# Designing a minibinder for ribosomal protein uS8

How can one small protein cover oily side chains while satisfying the polar groups beside them? The site on this target, bacterial small ribosomal subunit protein uS8, poses that problem. It combines a phenylalanine-rich helix, a stretch of serine and basic residues, and a hydrophobic loop.

Target sequence: MIIFYFSFFMNDSIADLLTKIRNVQAISGKEVVLPASKMRLALLEILKKEGYIDDYIPESDGVFKRVKVILRYTEKGSPAIREITRVSKPGRRVFQGYKELKSIKGGLGKTIISTSEGLMTNRAARGKKLGGEVICEIF

Starting binder, 94 residues: MMKELLKKMIEIAEEMKEEYPEYAEKLEDMKKLLREMIENPSAITLKRMERLGEMLNQFRDDVKYDGKMTEKAEKNILKFGLSLAFLVEEFLKQ

Computed backbone of the complex, before any changes:
Amino acid sequence: MIIFYFSFFMNDSIADLLTKIRNVQAISGKEVVLPASKMRLALLEILKKEGYIDDYIPESDGVFKRVKVILRYTEKGSPAIREITRVSKPGRRVFQGYKELKSIKGGLGKTIISTSEGLMTNRAARGKKLGGEVICEIF
Amino acid sequence: MMKELLKKMIEIAEEMKEEYPEYAEKLEDMKKLLREMIENPSAITLKRMERLGEMLNQFRDDVKYDGKMTEKAEKNILKFGLSLAFLVEEFLKQ
Repeated sequence: MIIFYFSFFMNDSIADLLTKIRNVQAISGKEVVLPASKMRLALLEILKKEGYIDDYIPESDGVFKRVKVILRYTEKGSPAIREITRVSKPGRRVFQGYKELKSIKGGLGKTIISTSEGLMTNRAARGKKLGGEVICEIF
Repeated sequence: MMKELLKKMIEIAEEMKEEYPEYAEKLEDMKKLLREMIENPSAITLKRMERLGEMLNQFRDDVKYDGKMTEKAEKNILKFGLSLAFLVEEFLKQ
């Protein structure tokens, strides 16, 4: 019982974000409101720039902020995010140098890397010759 | 018993504020919510406990993102989260 409540408060923040997005997309939801953080906002910006979400709108709630994520669907109603997978986890971190960054899904997918210059796609990281922690893969 | 847990959480938040003056506004908001729950037992609700958890997670994420996480802070965040879990358990026993 106590372990369940503790896990509820002390989970992997990125994994939690990805799960909440997938859950709303599974029921064809238009939007989801989530607690914000600097890391979550940085990830959402990449998802927007790469066309996986329509928008994200920060909502002030004092000094602790929330964010509304506007989900994107194709003309046929399918989610724009086909797959999104957490790669590096707190108990098993995954790092790659820029030369090790590979295309996924034949170039149709993206890898999100946490570098010394912030979060970026595998293409951007390779162009800047920056390696880092592999956060997630998106298709 | 719940009041003692709430007071412990305030002490932990104050210790974290001493370590991180740059996050003082967030930590004071957490303390304010805890004080309201101490002063008014009817303010002790699952919704407010969930809010405290969200506040803790946002603070933790920002400290990590800013590259400022320390062993001391990790322990205090853990203690706060554990105290919050005990608070939920005590609340549900009623």

All structures and binding changes here come from computation, not experiment. Each design makes swaps in the binder and is compared with the reference, the best design so far, beginning with the starting binder.

## Design 1

What do E50Y, D66I and L92E do to binding?

Prediction: Reduced binding. Binder Tyr50 rests against target Phe8 and Phe9, which Glu50 only grazes, and Glu92 hydrogen-bonds to target Tyr5 where leucine packs. However, Ile66 cannot keep the aspartate's salt bridge to target Lys38, a loss that may outweigh the added contact.

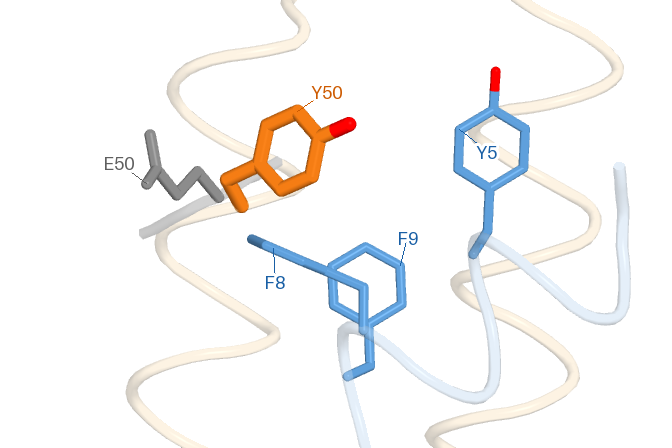
E50Y beside target Tyr5, Phe8 and Phe9, with the old side chain gray, the new one orange and target residues blue. These views use one predicted model apiece and draw its polar contacts as dashes; the text counts only contacts that most of the models share.

## Design 2

With N57F, L78W and F86A, is binding tighter, looser or the same?

Prediction: Looser. Binder Phe57 trades a hydrogen bond to the target's Phe9 backbone for packing against Phe9, Ser13 and Arg40. Positions 78 and 86 lose their hold on target Phe6 and Ile2, respectively. The pose shifts, suggesting a poorer fit along the target's oily helix.

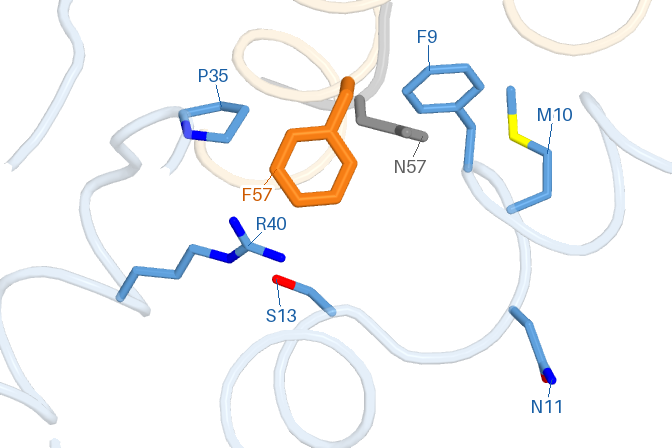
N57F near target Phe9, Asn11, Ser13 and Arg40.

## Design 3

Do E50M, G81A, E89V and L92E make a better binder?

Prediction: Yes, and this becomes the reference. Binder Met50 lies against target Phe8 and Phe9, and Ala81 against Phe6 and Met10, where the old residues hardly reach. Val89 extends its position's contact from target Tyr5 to Met1 and Ile2, while Glu92 both touches and hydrogen-bonds to Tyr5. Fuller hydrophobic coverage is a plausible cause, though no swap is isolated.

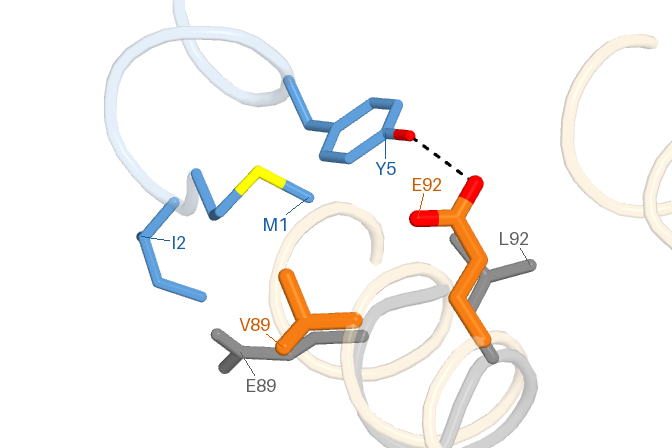
E89V and L92E beside target Met1, Ile2 and Tyr5.

## Design 4

How do Q58T and Y65F affect binding?

Prediction: Essentially unaltered binding, so the reference stays. Binder Thr58 keeps the glutamine's contact with target Pro35 but exchanges Ala36 and Phe64 for Ser37. Phe65 meets target Lys38, Met39 and Ala42 just as tyrosine does, so the hydroxyl seems dispensable.

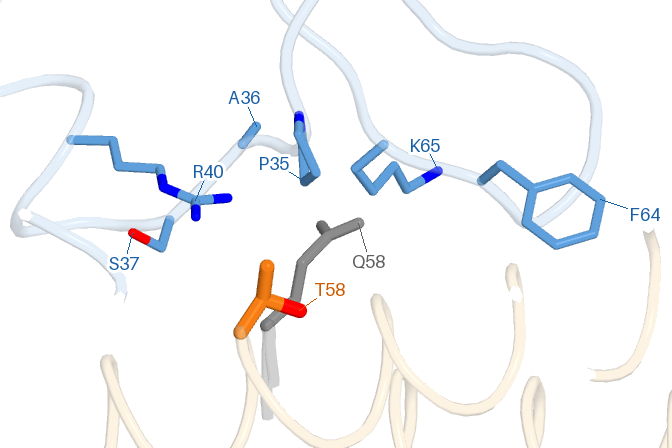
Q58T among target Pro35, Ala36, Ser37 and Phe64.

## Design 5

What is the verdict on D29H, M49L and Y65F: tighter, looser or the same?

Prediction: Tighter, and all three swaps are carried forward. Binder His29 retains target Val63 and Phe64, Leu49 still just brushes target Phe9, and Phe65 keeps its partners. Removing a negative charge beside a hydrophobic loop might help, but the contacts do not explain the gain.

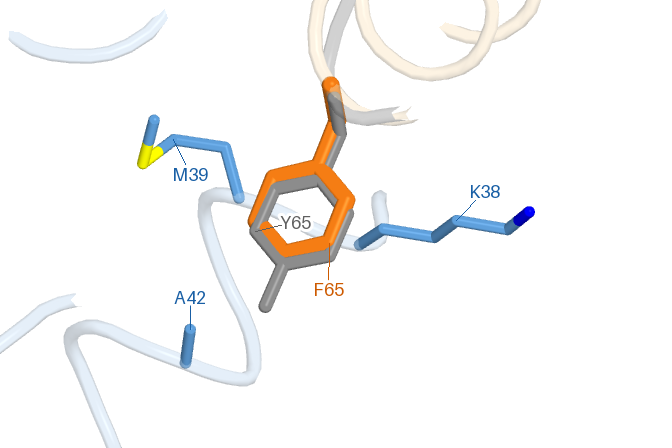
Y65F beside target Lys38, Met39 and Ala42.

## Design 6

Is the version with H29I, G53R, E54K and Q58A a better binder?

Prediction: No, it is far poorer, and no reliable pose emerges. In the reference, binder His29, Glu54 and Gln58 together cover target Pro35, Ala36, Val63 and Phe64. Arginine replacing Gly53 could crowd target Phe9, and Lys54 could repel target Arg66.

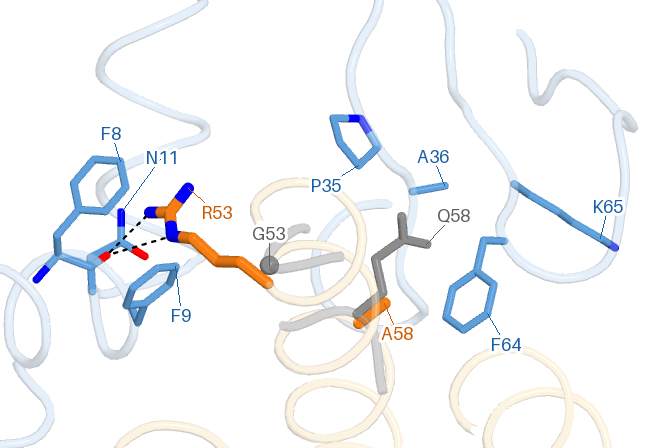
Q58A and G53R with target Phe9, Pro35, Ala36 and Phe64.

## Design 7

What follows for binding from D61Q, A81F and L84I?

Prediction: Greatly reduced binding. Binder Gln61 touches target Ser13 but loses the aspartate's hydrogen bonds to Ser13 and Ser37. Phe81 adds contact with target Phe9, which Ile84 also retains. Yet binder Ile77 and Leu78 leave target Met10, so the large ring may be wedging the helices apart.

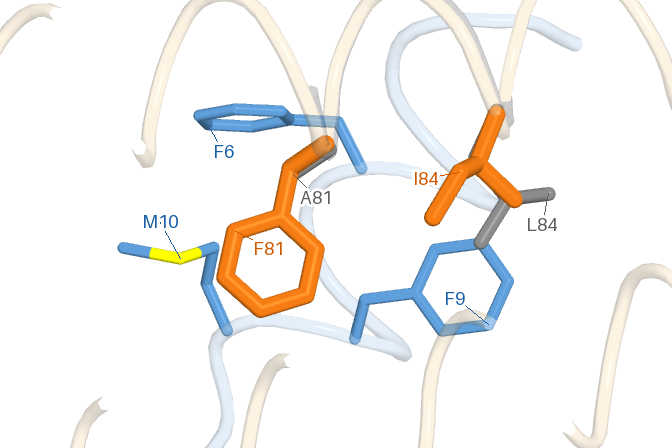
A81F and L84I beside target Phe6, Phe9 and Met10.

## Design 8

Do K26Q, G53W, D62Q and F65H tighten binding, loosen it or leave it the same?

Prediction: Much looser, with the binder's placement uncertain. The swaps alter binder Lys26 against the target's hydrophobic loop, Asp62 at the target's Lys38 backbone, and Phe65 over target Met39 and Ala42. Tryptophan may also be too large for Gly53's place beside target Phe9.

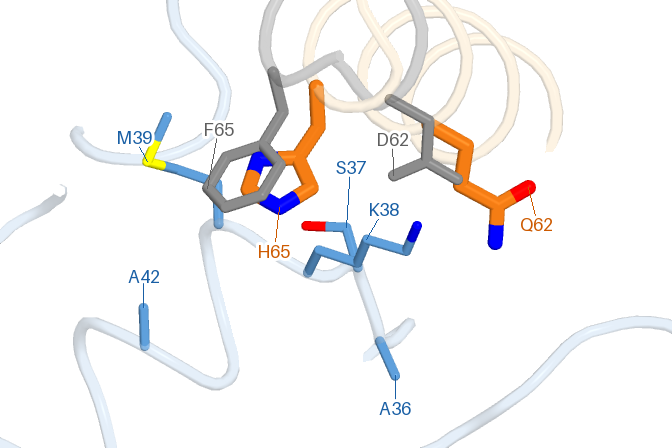
F65H and D62Q with target Lys38, Met39 and Ala42.

## Design 9

Do E54D and Q58F improve on the reference?

Prediction: No, this is a far poorer binder. Binder Asp54 keeps the charge but, being shorter, no longer reaches target Pro35. Phe58 meets target Pro35, Ser37 and Arg40, giving up Ala36 and Phe64. Binder Asp61 loses its hydrogen bond to target Ser37, perhaps displaced by the ring.

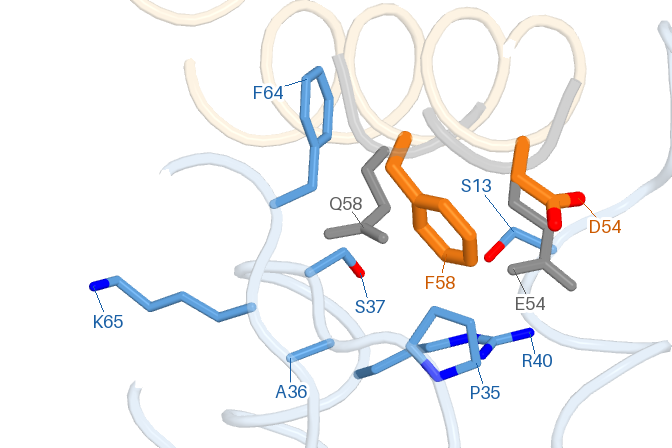
Q58F and E54D near target Pro35, Ser37, Arg40 and Phe64.

## Design 10

What is the binding consequence of D62A and L84D?

Prediction: Sharply reduced binding, without a dependable model of the complex. Binder Ala62 lacks the carboxylate that hydrogen-bonds to the target's Lys38 backbone. Asp84 puts a charge where leucine meets target Phe9, and burying an unpaired charge is usually costly. Either swap could be responsible.

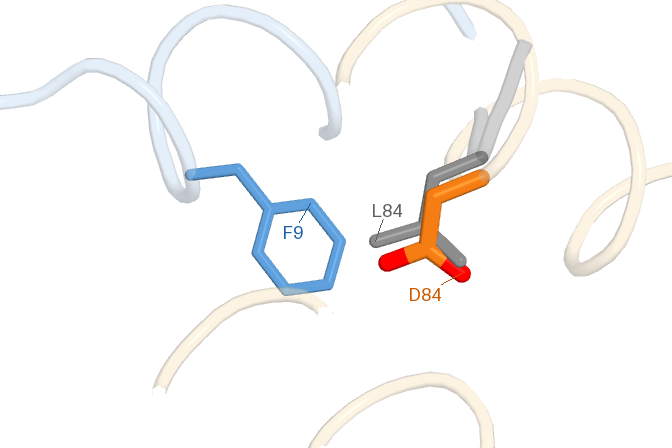
L84D beside target Phe9.

## Design 11

Tighter, looser or the same with M30L, D61L, D62P and F65Y?

Prediction: Far looser, and no pose can be trusted. Leucine cannot supply binder Asp61's hydrogen bonds to target Ser13 and Ser37. Proline removes Asp62's bond to the target backbone and may distort the binder's helix. These seem likelier causes than changing Met30, against target Phe64, or restoring the previously tolerated Tyr65.

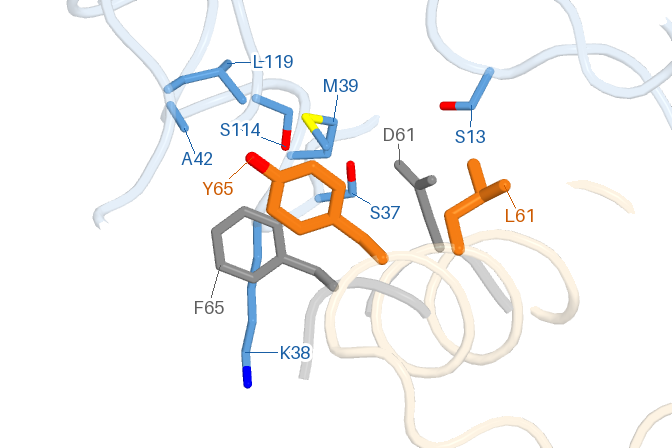
F65Y and D61L, laid onto the earlier design's pose, near target Ser13, Ser37, Lys38 and Met39.

## Design 12

Does the binder carrying A81W and V89M beat the reference?

Prediction: No, it is poorer. Binder Trp81 adds target Phe9 to alanine's partners, but Met89 keeps only Ile2, releasing target Met1 and Tyr5. Binder Ala85 and Glu92 also stop nestling against Tyr5. As with Phe81, extra bulk may cost the neighbours their fit.

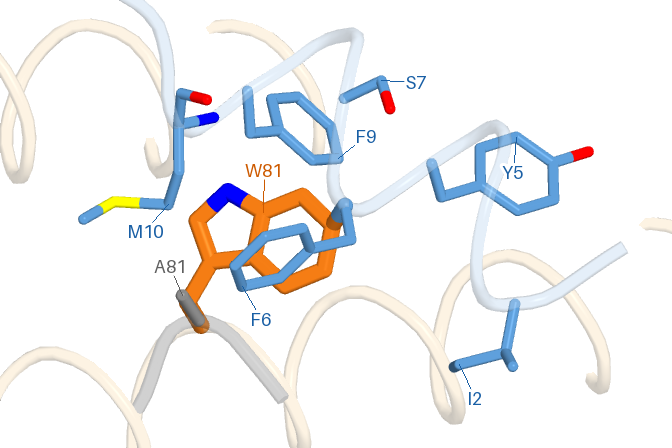
A81W among target Phe6, Phe9 and Met10.

## Design 13

How does binding respond to E54S and D62Q?

Prediction: Greatly reduced binding. Binder Ser54 scarcely reaches target Pro35, and Gln62 loses the aspartate's hydrogen bond and packing at target Lys38. Binder Asp66 also stops packing there. New hydrogen bonds from binder Lys26 and Gln58 to the target backbone apparently cannot compensate.

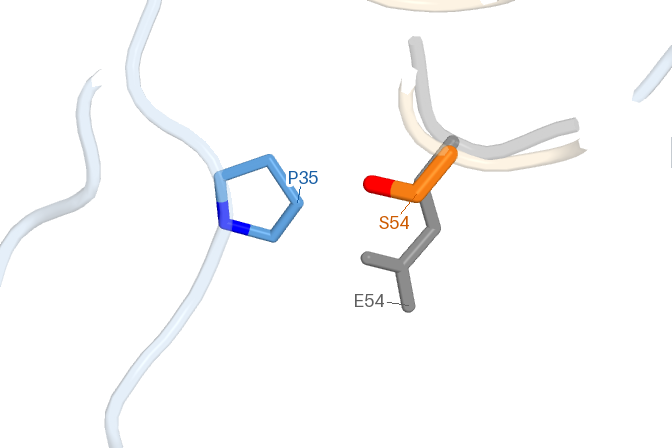
E54S beside target Pro35.

## Design 14

Is binding with Q58T and L78I tighter, looser or the same?

Prediction: Tighter, making this the new reference. Binder Thr58 gives up target Pro35 and Ala36 but holds Phe64 and gains Ser37. Ile78 keeps target Phe6 and drops Met10. Binder Asn57 gains a hydrogen bond to the target's Asn11 backbone, hinting at better seating. Since Q58T also appears in the neutral Design 4, it cannot take the credit alone.

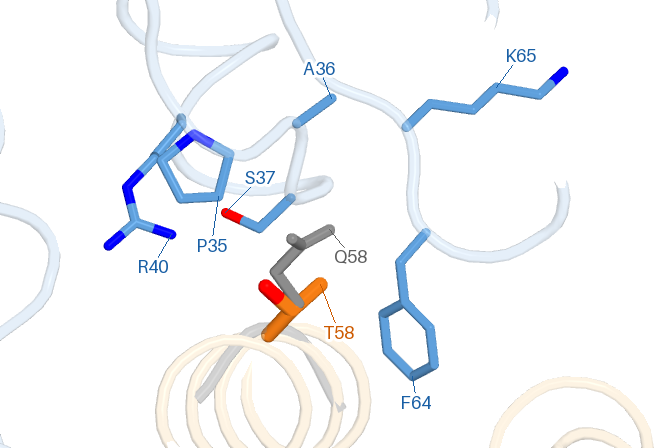
Q58T among target Pro35, Ala36, Ser37 and Phe64.

## Design 15

Is the binder better with R51D, D62L, A81P and E92W?

Prediction: No, it is much poorer and has no convincing pose. The swaps remove the side chains of binder Arg51, Asp62 and Glu92, which hydrogen-bond to the target's Phe64 backbone, Lys38 backbone and Tyr5, respectively. Pro81 may also kink the binder helix facing target Phe6 and Met10.

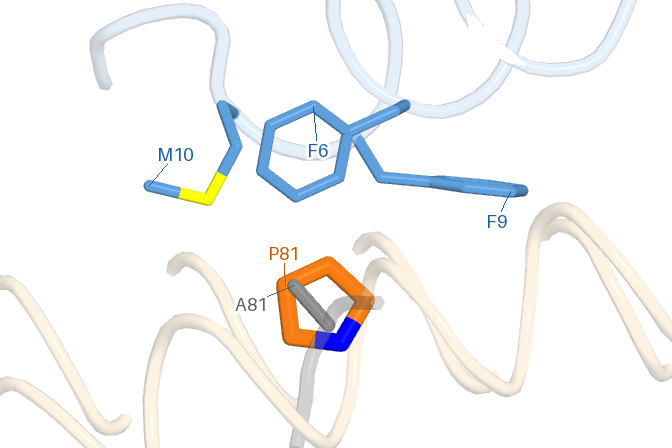
A81P with target Phe6, Phe9 and Met10.

## Design 16

What effect do K26D and M55L have on binding?

Prediction: Reduced binding. Binder Asp26 forms a salt bridge with target Lys65 but abandons Val63 and Phe64. Leu55 still meets target Phe64, while binder Glu25, His29 and Met30 lose contacts with that loop. Lysine's long hydrocarbon stem may be worth more here than a new charge pair.

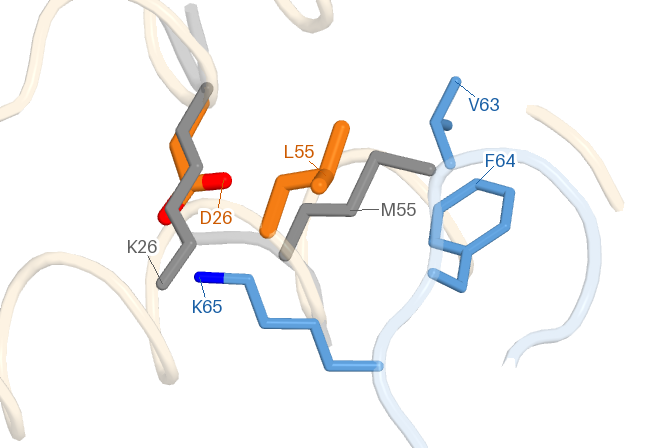
K26D and M55L beside target Val63, Phe64 and Lys65.

## Design 17

How do R51L and L82N leave binding: tighter, looser or the same?

Prediction: Looser. Binder Leu51 removes a like charge near target Arg66 and leans on Phe64, but forfeits arginine's hydrogen bond to the Phe64 backbone. Binder Glu25 and Lys26 lose contacts with that loop. Asn82 still touches target Phe6, though a polar amide probably suits the ring less than leucine.

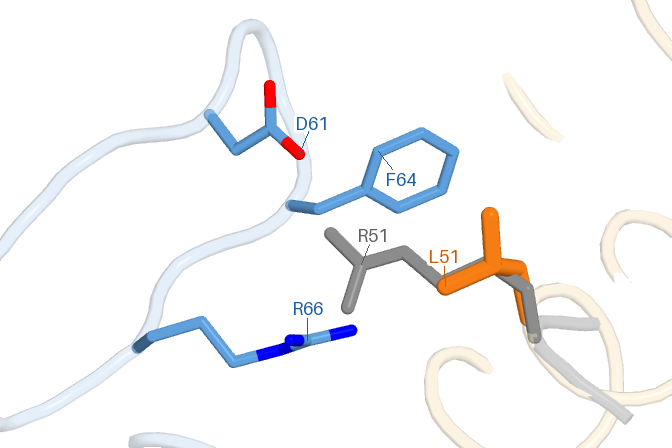
R51L near target Asp61, Phe64 and Arg66.

## Design 18

Do Y23L, K26I, E54Q and L84V give a better binder?

Prediction: No, a far poorer one. Binder Gln54 loses the salt bridge to target Arg66 and moves from Pro35 to Phe64. Ile26 leaves target Val63 and Phe64, and neighbouring loop contacts go too, a likely source of the drop. Leu23 remains marginal at target Lys38, and Val84 keeps target Phe9.

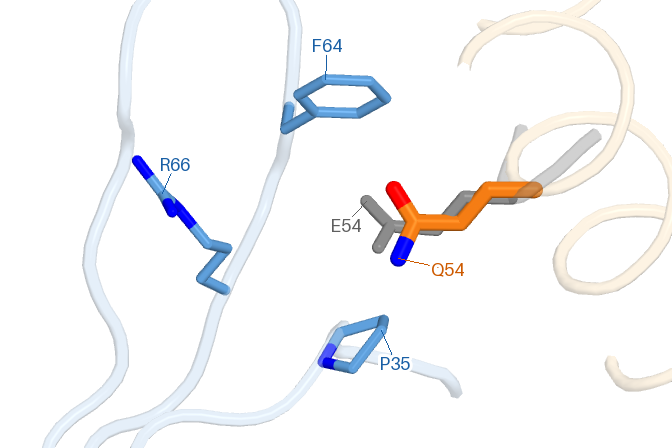
E54Q near target Pro35, Phe64 and Arg66.

## What this target wants

The best overall is Design 14, predicted to bind far better than the start, with a confidently modelled interface. It carries D29H, M49L, E50M, Q58T, Y65F, L78I, G81A, E89V and L92E.

Final binder: MMKELLKKMIEIAEEMKEEYPEYAEKLEHMKKLLREMIENPSAITLKRLMRLGEMLNTFRDDVKFDGKMTEKAEKNIIKFALSLAFLVVEFEKQ

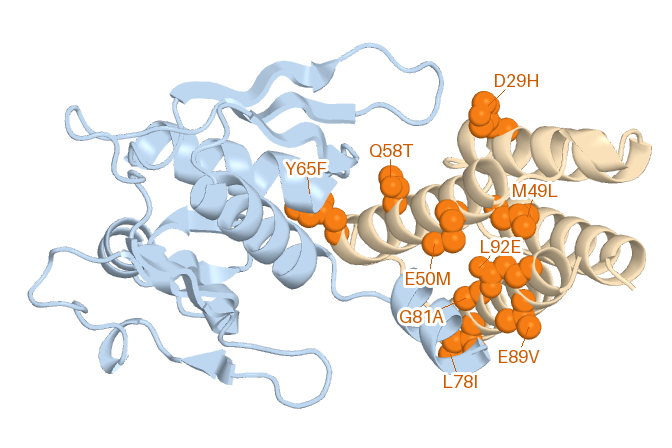
The final complex, with the target pale blue, the binder pale orange and side chains that differ from the start as orange spheres.

Because swaps come in groups, preferences at single positions are inferences.

Against the target's oily helix, the predictions favor closely fitted hydrophobic side chains: binder Met50, Ile78, Leu82, Leu84, Phe86 and Val89, with small Ala81 and Ala85 among them. Glu92 supplies a hydrogen bond to target Tyr5.

Across the polar stretch, they favor binder Asn57 and Arg60 for backbone hydrogen bonds, Asp61 for target Ser13, Ser37 and Arg40, and Asp62 and Asp66 for target Lys38. Binder Glu54 spans target Pro35 and Arg66. Every design replacing Glu54, Asp61 or Asp62 is predicted to bind far worse, even with chemically similar substitutes. Position 65 accepts phenylalanine or tyrosine.

Around target Val63 and Phe64, the predictions favor packing from binder Lys26, His29, Met30, Met55 and Thr58, with Arg51 bonding to the backbone. They disfavor bulk at binder positions 53 and 81, charge at 84, proline within the contacting helices, and new contacts gained at the expense of established ones.